Scientist: The target is an HTH hxlR-type domain-containing protein from Bacteroidota: MLQLQVISAEWEACTALSAVQDALYVLNGKWKLPIIVALSSGNKRFNELQKTVKGIAAKVLSHELKELELNGFVIRKVHNGTPVMVEYELTDYSNSLGDVVKSLRDWGMMHREKIRSQLKKEKPVQQEEILRKIS

The starting design is a 92-residue minibinder: SPDFFSEEEFEDMTAEDIITLAERADPQMYEQMLKLIIKRAKKFSQKEKEKIVAKFMEEFFVFFKANGGKETEEMKKLLKNILKFERLFLSQ

Predicted complex (target, then binder):
């Protein structure tokens, strides 16, 4: 019984590591999840995404959108009209990331408060060092 | 015409970066893109230039089909800009 629990715990840890690695493989880098979040408020054109996702270069955005489309999270839509428009839209599969995004948001807010509390306790020189590491 | 890009954004783009951007950008952005890419023509081999031109023409046909195959003034202007780009860019 005890030995079966140890084996089961190790199996669960190995499975969790492999699953997290699979998730990170498709959601890698600092831009993919922010782009998904930006699109969660509605379809956006390329330059609208670039304005919403502050600091992203055009060549980086174009590569990230291509990867997100290949992995099934985003679809490129070309609309007829005057003018012709290109928009990016989240797929239904991207809805599966809802809890992931919420958990990252909640943890990020908690982490931000931890850093703010640490800064209140530190001398100015150390405050600058902390801010540099997290920026 | 709106300004969509700074010249800095194009300084270090490879041919593959330009091709990927052409595939993803809105057609309204093309006029500025083509002008900025021409300024960097000497950085690309003739084969790379041909790939870039071919990609813009391929995307024109994507937009043309999406617009119902209609020769609107927008489509005529887009084609004219791409053909001018082809002439100037390949002659470098």
């Amino acid at each position: 019984m005890l030995q079966l629990q140890v084996i089961s715990a190790e199996w669960e840890a190995c499975t969790a590591l492999s699953a997290v690695q699979d998730a990170l493989y498709v959601l890698n880098g600092k831009w993919k999840l922010p782009i998904i979040v930006a699109l969660s408020s509605g379809n956006k054109r390329f330059n609208e995404l670039q304005k919403t996702v502050k600091g992203i270069a055009a060549k980086v955005l174009s590569h990230e959108l291509k990867e997100l489309e290949l992995n099934g999270f985003v679809i490129r839509k070309v609309h007829n009209g005057t003018p012709v428009m290109v928009e990016y839209e989240l797929t239904d599969y991207s809805n599966s990331l809802g809890d992931v995004v919420k958990s990252l948001r909640d943890w990020g807010m908690m982490h931000r408060e931890k850093i703010r509390s640490q800064l209140k306790k530190e001398k100015p020189v150390q405050q600058e060092e902390i801010l540099r590491k997290i920026s | 015409s709106p300004d969509f890009f700074s010249e800095e954004e194009f300084e270090d783009m490879t041919a593959e970066d330009i091709i990927t951007l052409a595939e993803r950008a809105d057609p309204q952005m093309y006029e500025q893109m083509l002008k900025l890419i021409i300024k960097r023509a000497k950085k690309f081999s003739q084969k790379e230039k041909e790939k870039i031109v071919a990609k813009f023409m391929e995307e024109f046909f994507v937009f043309f089909k999406a617009n119902g195959g209609k020769e609107t003034e927008e489509m005529k202007k887009l084609l004219k800009n791409i053909l001018k780009f082809e002439r100037l860019f390949l002659s470098q």

Where do they meet?

Colleague: The target offers a helical face that includes Phe46, Ser62, His63, Lys66 and Glu69, with Arg45 on an adjoining loop. Alongside, strands and their connecting loop present Arg76, Val78, Pro83, Val84 and Val86. All structures and binding outcomes here are computed predictions, not measurements.

Scientist: Call the best design so far the template. Following Q28E/E59Q/E74A, how does the binder compare with it?

Colleague: It is predicted to bind worse. From the binder's helices, Gln28 hydrogen-bonds to target Arg45, Glu59 pairs with target Arg76, and Glu74 hydrogen-bonds to the target's Val84 backbone. The variant has no reliable pose, but neutralizing both glutamates may weaken these links.

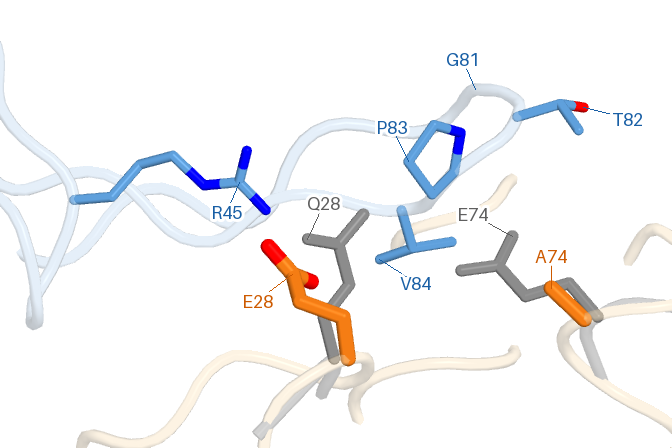
E74A and Q28E on the template's pose near target Arg45, Pro83 and Val84, with old side chains gray, new ones orange and target residues blue. In every panel, a dashed line is a polar contact in that particular model; the text counts only contacts that most of the models share.

Scientist: Does it bind better with L21A/D26V/V62K?

Colleague: No, predicted binding is worse, and its placement is uncertain. Leu21 in helix 2 rests against target Phe46 and Ser62, while loop residue Asp26 forms a salt bridge with target Arg45. Alanine offers less surface, valine lacks the charge, and Lys62 could repel target Arg76.

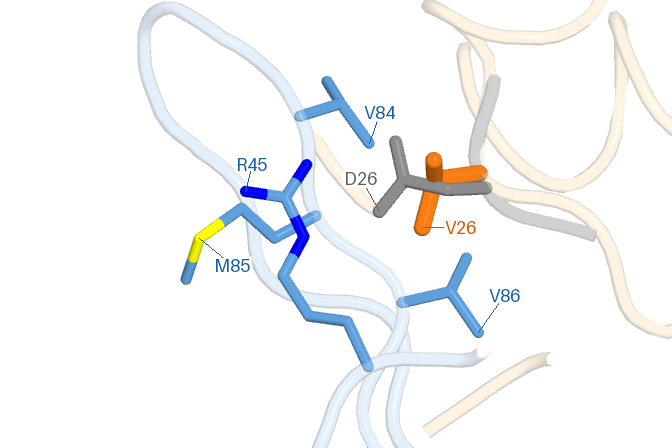
D26V on the template's pose, near target Arg45 and Val86.

Scientist: Which way does L21Q/D26W shift affinity?

Colleague: Downward, by prediction, with no dependable pose. Glutamine probably suits target Phe46 less than leucine does, and tryptophan cannot replace the salt bridge.

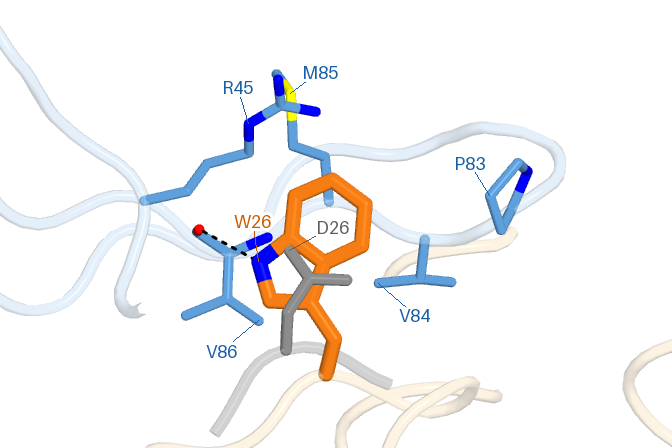
D26W beside target Arg45, Val84 and Val86.

Scientist: Does M29D/I52L/M75V leave binding unchanged?

Colleague: No, modelled binding goes down. Met29 in helix 3 touches target Phe46, Met75 in helix 5 touches target Val84, and binder Ile52 has no lasting target contact. The new arrangement is unresolved, but a charge against the phenyl ring is plausibly costly.

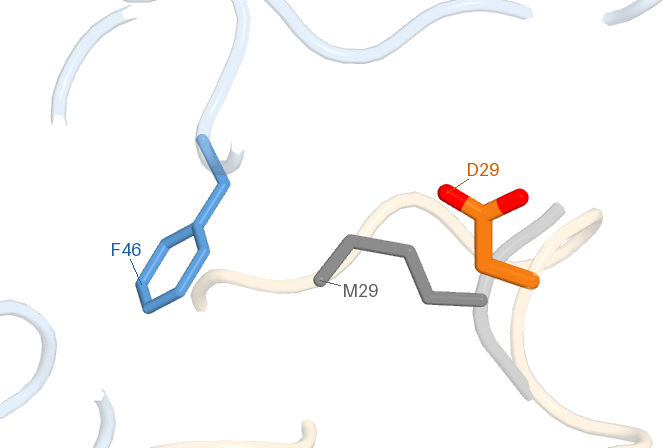
M29D on the template's pose, beside target Phe46.

Scientist: How does F4Q/D12W/F63L compare with the template?

Colleague: It is expected to bind worse, and cannot be placed reliably. Phe63 in helix 4 covers target Val78, Val84 and Val86, which leucine may span poorly. Among the binder's loop residues, Phe4 gives up the ring that meets target Asn47, and Asp12 loses its charge near target Lys59.

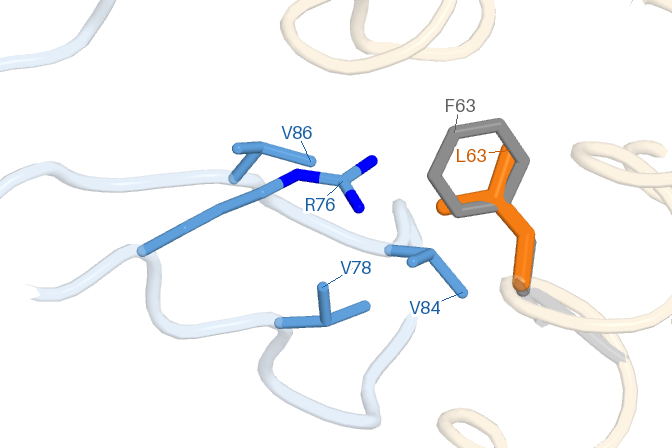
F63L on the template's pose, among target Val78, Val84 and Val86.

Scientist: Is binding better with E23A/D26R/N67D?

Colleague: No, it is predicted to be worse. Binder Glu23 makes a backbone hydrogen bond with target Arg76, and binder Asn67 bonds to the target's Gly81 backbone. No clear pose emerges, though Arg26 would presumably turn attraction to target Arg45 into repulsion.

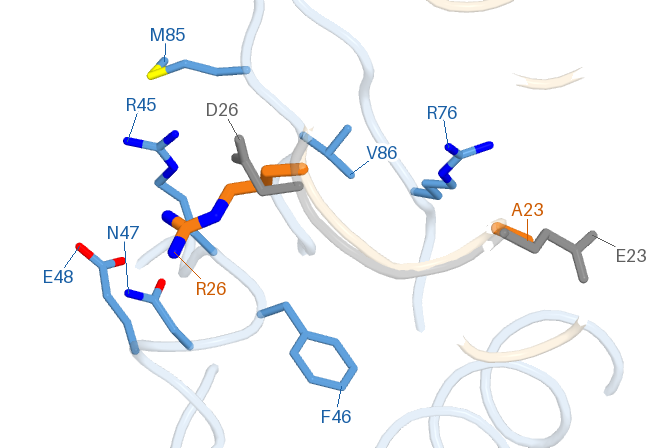
D26R and E23A on the template's pose, near target Arg45 and Arg76.

Scientist: Where does T20D/D26Y/N67I take affinity?

Colleague: Predicted affinity drops, and the pose is uncertain. Thr20 in helix 2 lies against target Ser62, His63 and Lys66, where aspartate may pack poorly. The other mutations remove the binder groups that engage target Arg45 and Gly81.

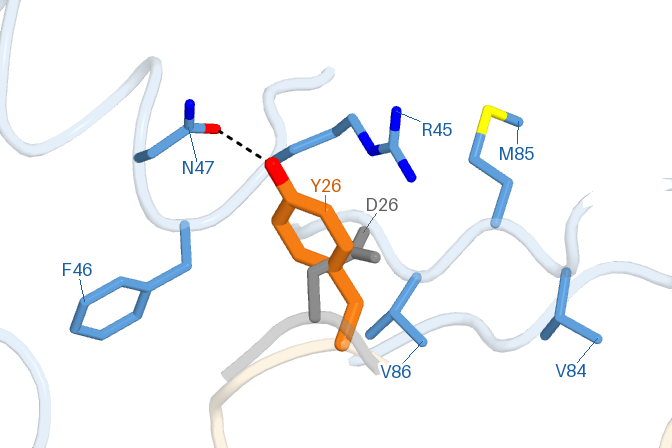
D26Y near target Arg45, Phe46 and Val86.

Scientist: Is binding unchanged by R24Y/P27N?

Colleague: No, predicted binding rises greatly, and this becomes the template. Arg24 in helix 2 lies among target Phe46, Ser62, Lys66 and Tyr88, with a salt bridge to Glu69. Tyr24 keeps that packing, adds target Leu65 and hydrogen-bonds to Glu69. In helix 3, Asn27 only grazes target Val84, which proline rested on. The ring probably fills the pocket better, although the mutations are not tested separately.

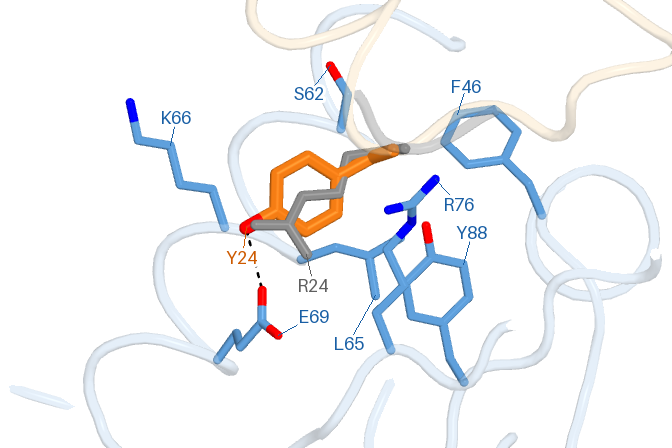
R24Y among target Phe46, Leu65, Glu69 and Tyr88.

Scientist: Following N27P/Q28L/M75I, how does the binder compare?

Colleague: It binds better in the prediction, and all three carry forward. The restored Pro27 meets target Val86, and binder Tyr24 gains contact with target Arg76. Leu28, like the glutamine before it, only brushes target Arg45, while Ile75 touches target Val84 less than methionine did. Proline may steady the start of helix 3.

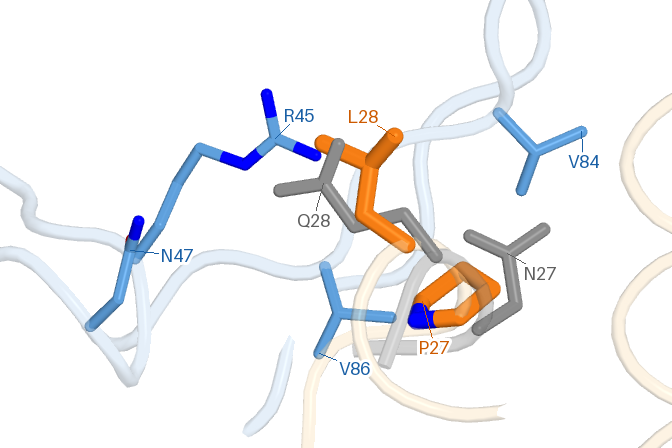
N27P and Q28L near target Arg45, Val84 and Val86.

Scientist: Does F4V/D26T/E74K improve binding?

Colleague: No, computed binding is far worse, without a trustworthy pose. Threonine cannot form the salt bridge to target Arg45, lysine is unlikely to keep glutamate's bond to the target's Val84 backbone, and valine offers target Asn47 less surface.

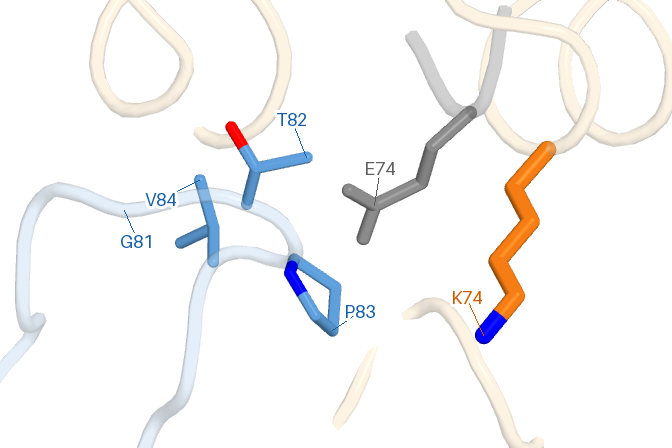
E74K near target Pro83 and Val84.

Scientist: Which way does F5D/E23Q/P27L move affinity?

Colleague: Downward, in the model. Loop residue Phe5 leans on target Ala58, a contact aspartate loses. Leu27 gives up target Val86, and binder Tyr24 and Phe63 both lose some packing. Gln23 removes a negative charge near target Glu69 and keeps the backbone bond, but any benefit seems outweighed.

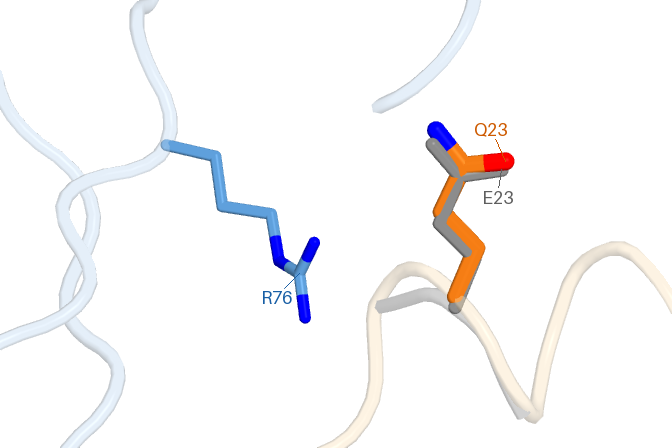
E23Q beside target Arg76.

Scientist: Does L21Y/E74L leave binding as it is?

Colleague: No, predicted binding falls sharply. Tyr21 keeps leucine's target partners, Phe46, Ala58 and Ser62, though binder Tyr24 loses contact with Phe46. Leu74 still touches target Pro83 but drops the Val84 backbone bond. Crowding and that lost bond may contribute, but the contacts do not fully explain so large a fall.

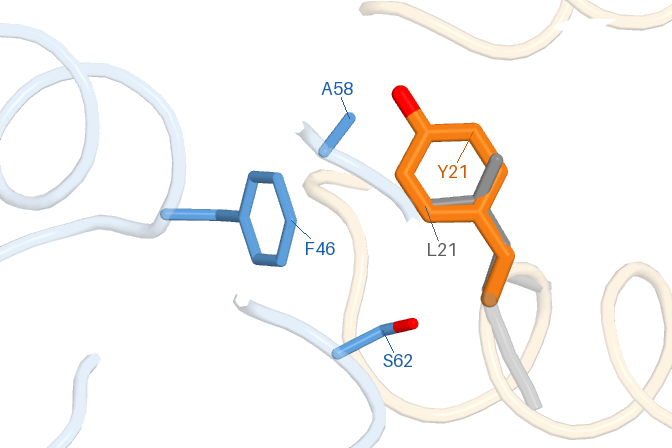
L21Y against target Phe46, Ala58 and Ser62.

Scientist: How does D26E/P27R/F63K compare with the template?

Colleague: It is predicted to bind far worse, and the pose shifts. Lys63 abandons the target's valine patch and sits near its like-charged Arg76. Arg27 loses target Val86. Glu26 touches target Arg45 and bonds to the Phe46 backbone, but makes no salt bridge, so keeping the charge may not be enough.

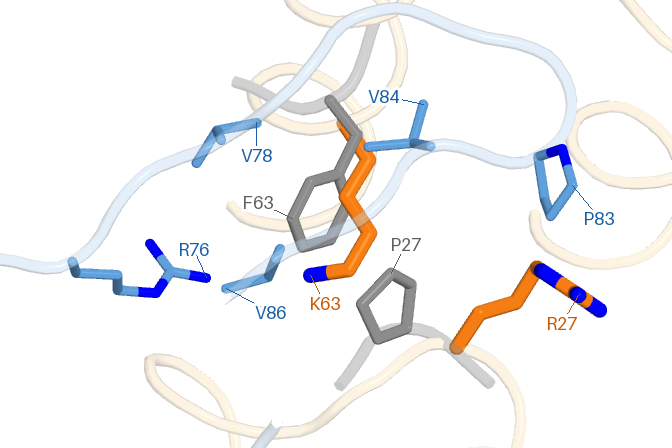
F63K and P27R near target Arg76, Val78, Val84 and Val86.

Scientist: Does the binder do better with T20I/E59Q/K76I?

Colleague: Yes, modelled binding improves, making this the template. Ile20 meets target Ser62, His63 and Lys66 as threonine did, perhaps with more nonpolar surface. Gln59 in helix 4 trades the salt bridge to target Arg76 for a hydrogen bond. Binder position 76 has no stable target contact either way, and no single mutation can take the credit.

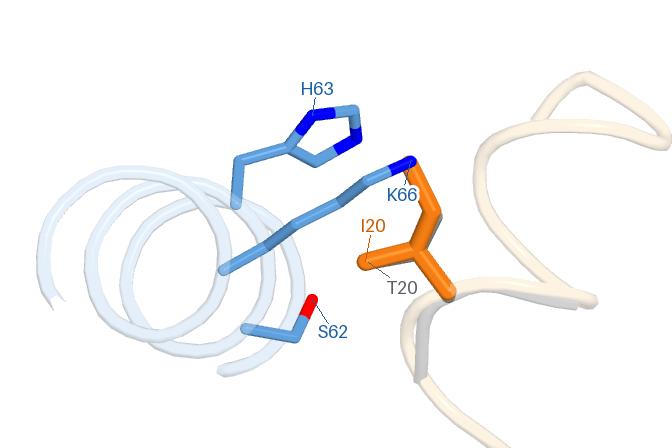
T20I against target Ser62, His63 and Lys66.

Scientist: In which direction does F4K/I20Q shift affinity?

Colleague: It is expected to drop. Lys4 loses phenylalanine's contact with target Asn47. Gln20 keeps its neighbours and adds a hydrogen bond to target Ser62, but binder Asp17 loses its bond to target His63. Contacts gained near the binder's N-terminus apparently do not compensate.

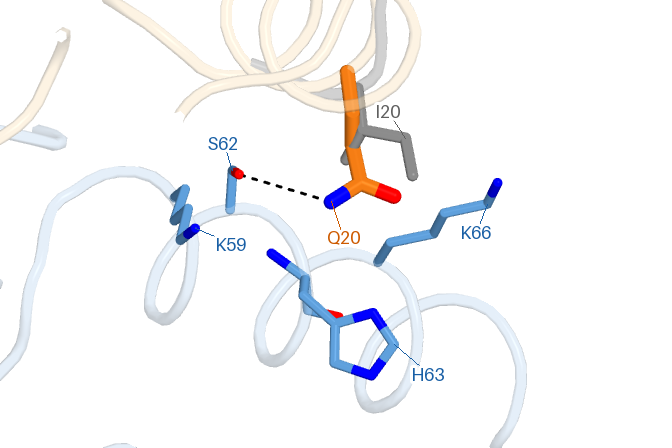
I20Q near target Ser62, His63 and Lys66.

Scientist: Does binding stay the same with I20V/Y24F/D26K?

Colleague: No, predicted binding drops steeply, with no reliable placement. Phe24 lacks the hydroxyl that bonds to target Glu69, Lys26 probably repels target Arg45, and Val20 offers less packing surface than isoleucine.

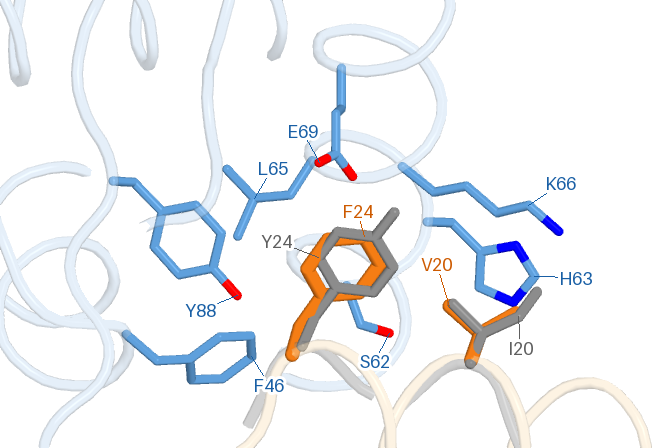
Y24F and I20V on the template's pose, near target Ser62, Lys66, Glu69 and Tyr88.

Scientist: Which design is best overall?

Colleague: The one carrying T20I/R24Y/Q28L/E59Q/M75I/K76I. It is predicted to bind far better than the start, with a confidently modelled interface.

Its sequence is: SPDFFSEEEFEDMTAEDIIILAEYADPLMYEQMLKLIIKRAKKFSQKEKEKIVAKFMEQFFVFFKANGGKETEEIIKLLKNILKFERLFLSQ

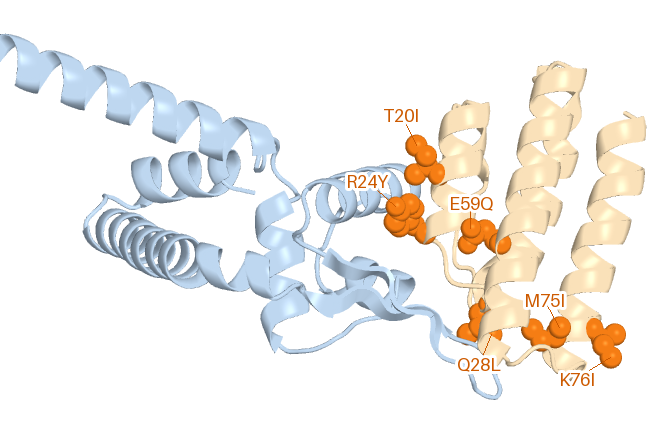
The final complex, with the target pale blue, the binder pale orange and side chains that differ from the start as orange spheres.

Scientist: So what does this target want from a binder?

Colleague: On the target's helical face, the predictions favor nonpolar Ile20 and Leu21 from binder helix 2, with Tyr24 combining ring packing and a hydrogen bond to target Glu69. They favor Asp26 opposite target Arg45, aromatic Phe63 over the target's valines, and Glu74 reaching the target's Val84 backbone. Binder Phe4, Phe5 and Met29 supply surrounding packing, and neutral Gln59 is tolerated beside target Arg76.

They disfavor positive charges facing the target's arginines, charges on its hydrophobic patches, and replacing binder Asp26, since every variant that does so fares worse. Because the mutations always come in groups, each preference remains an inference.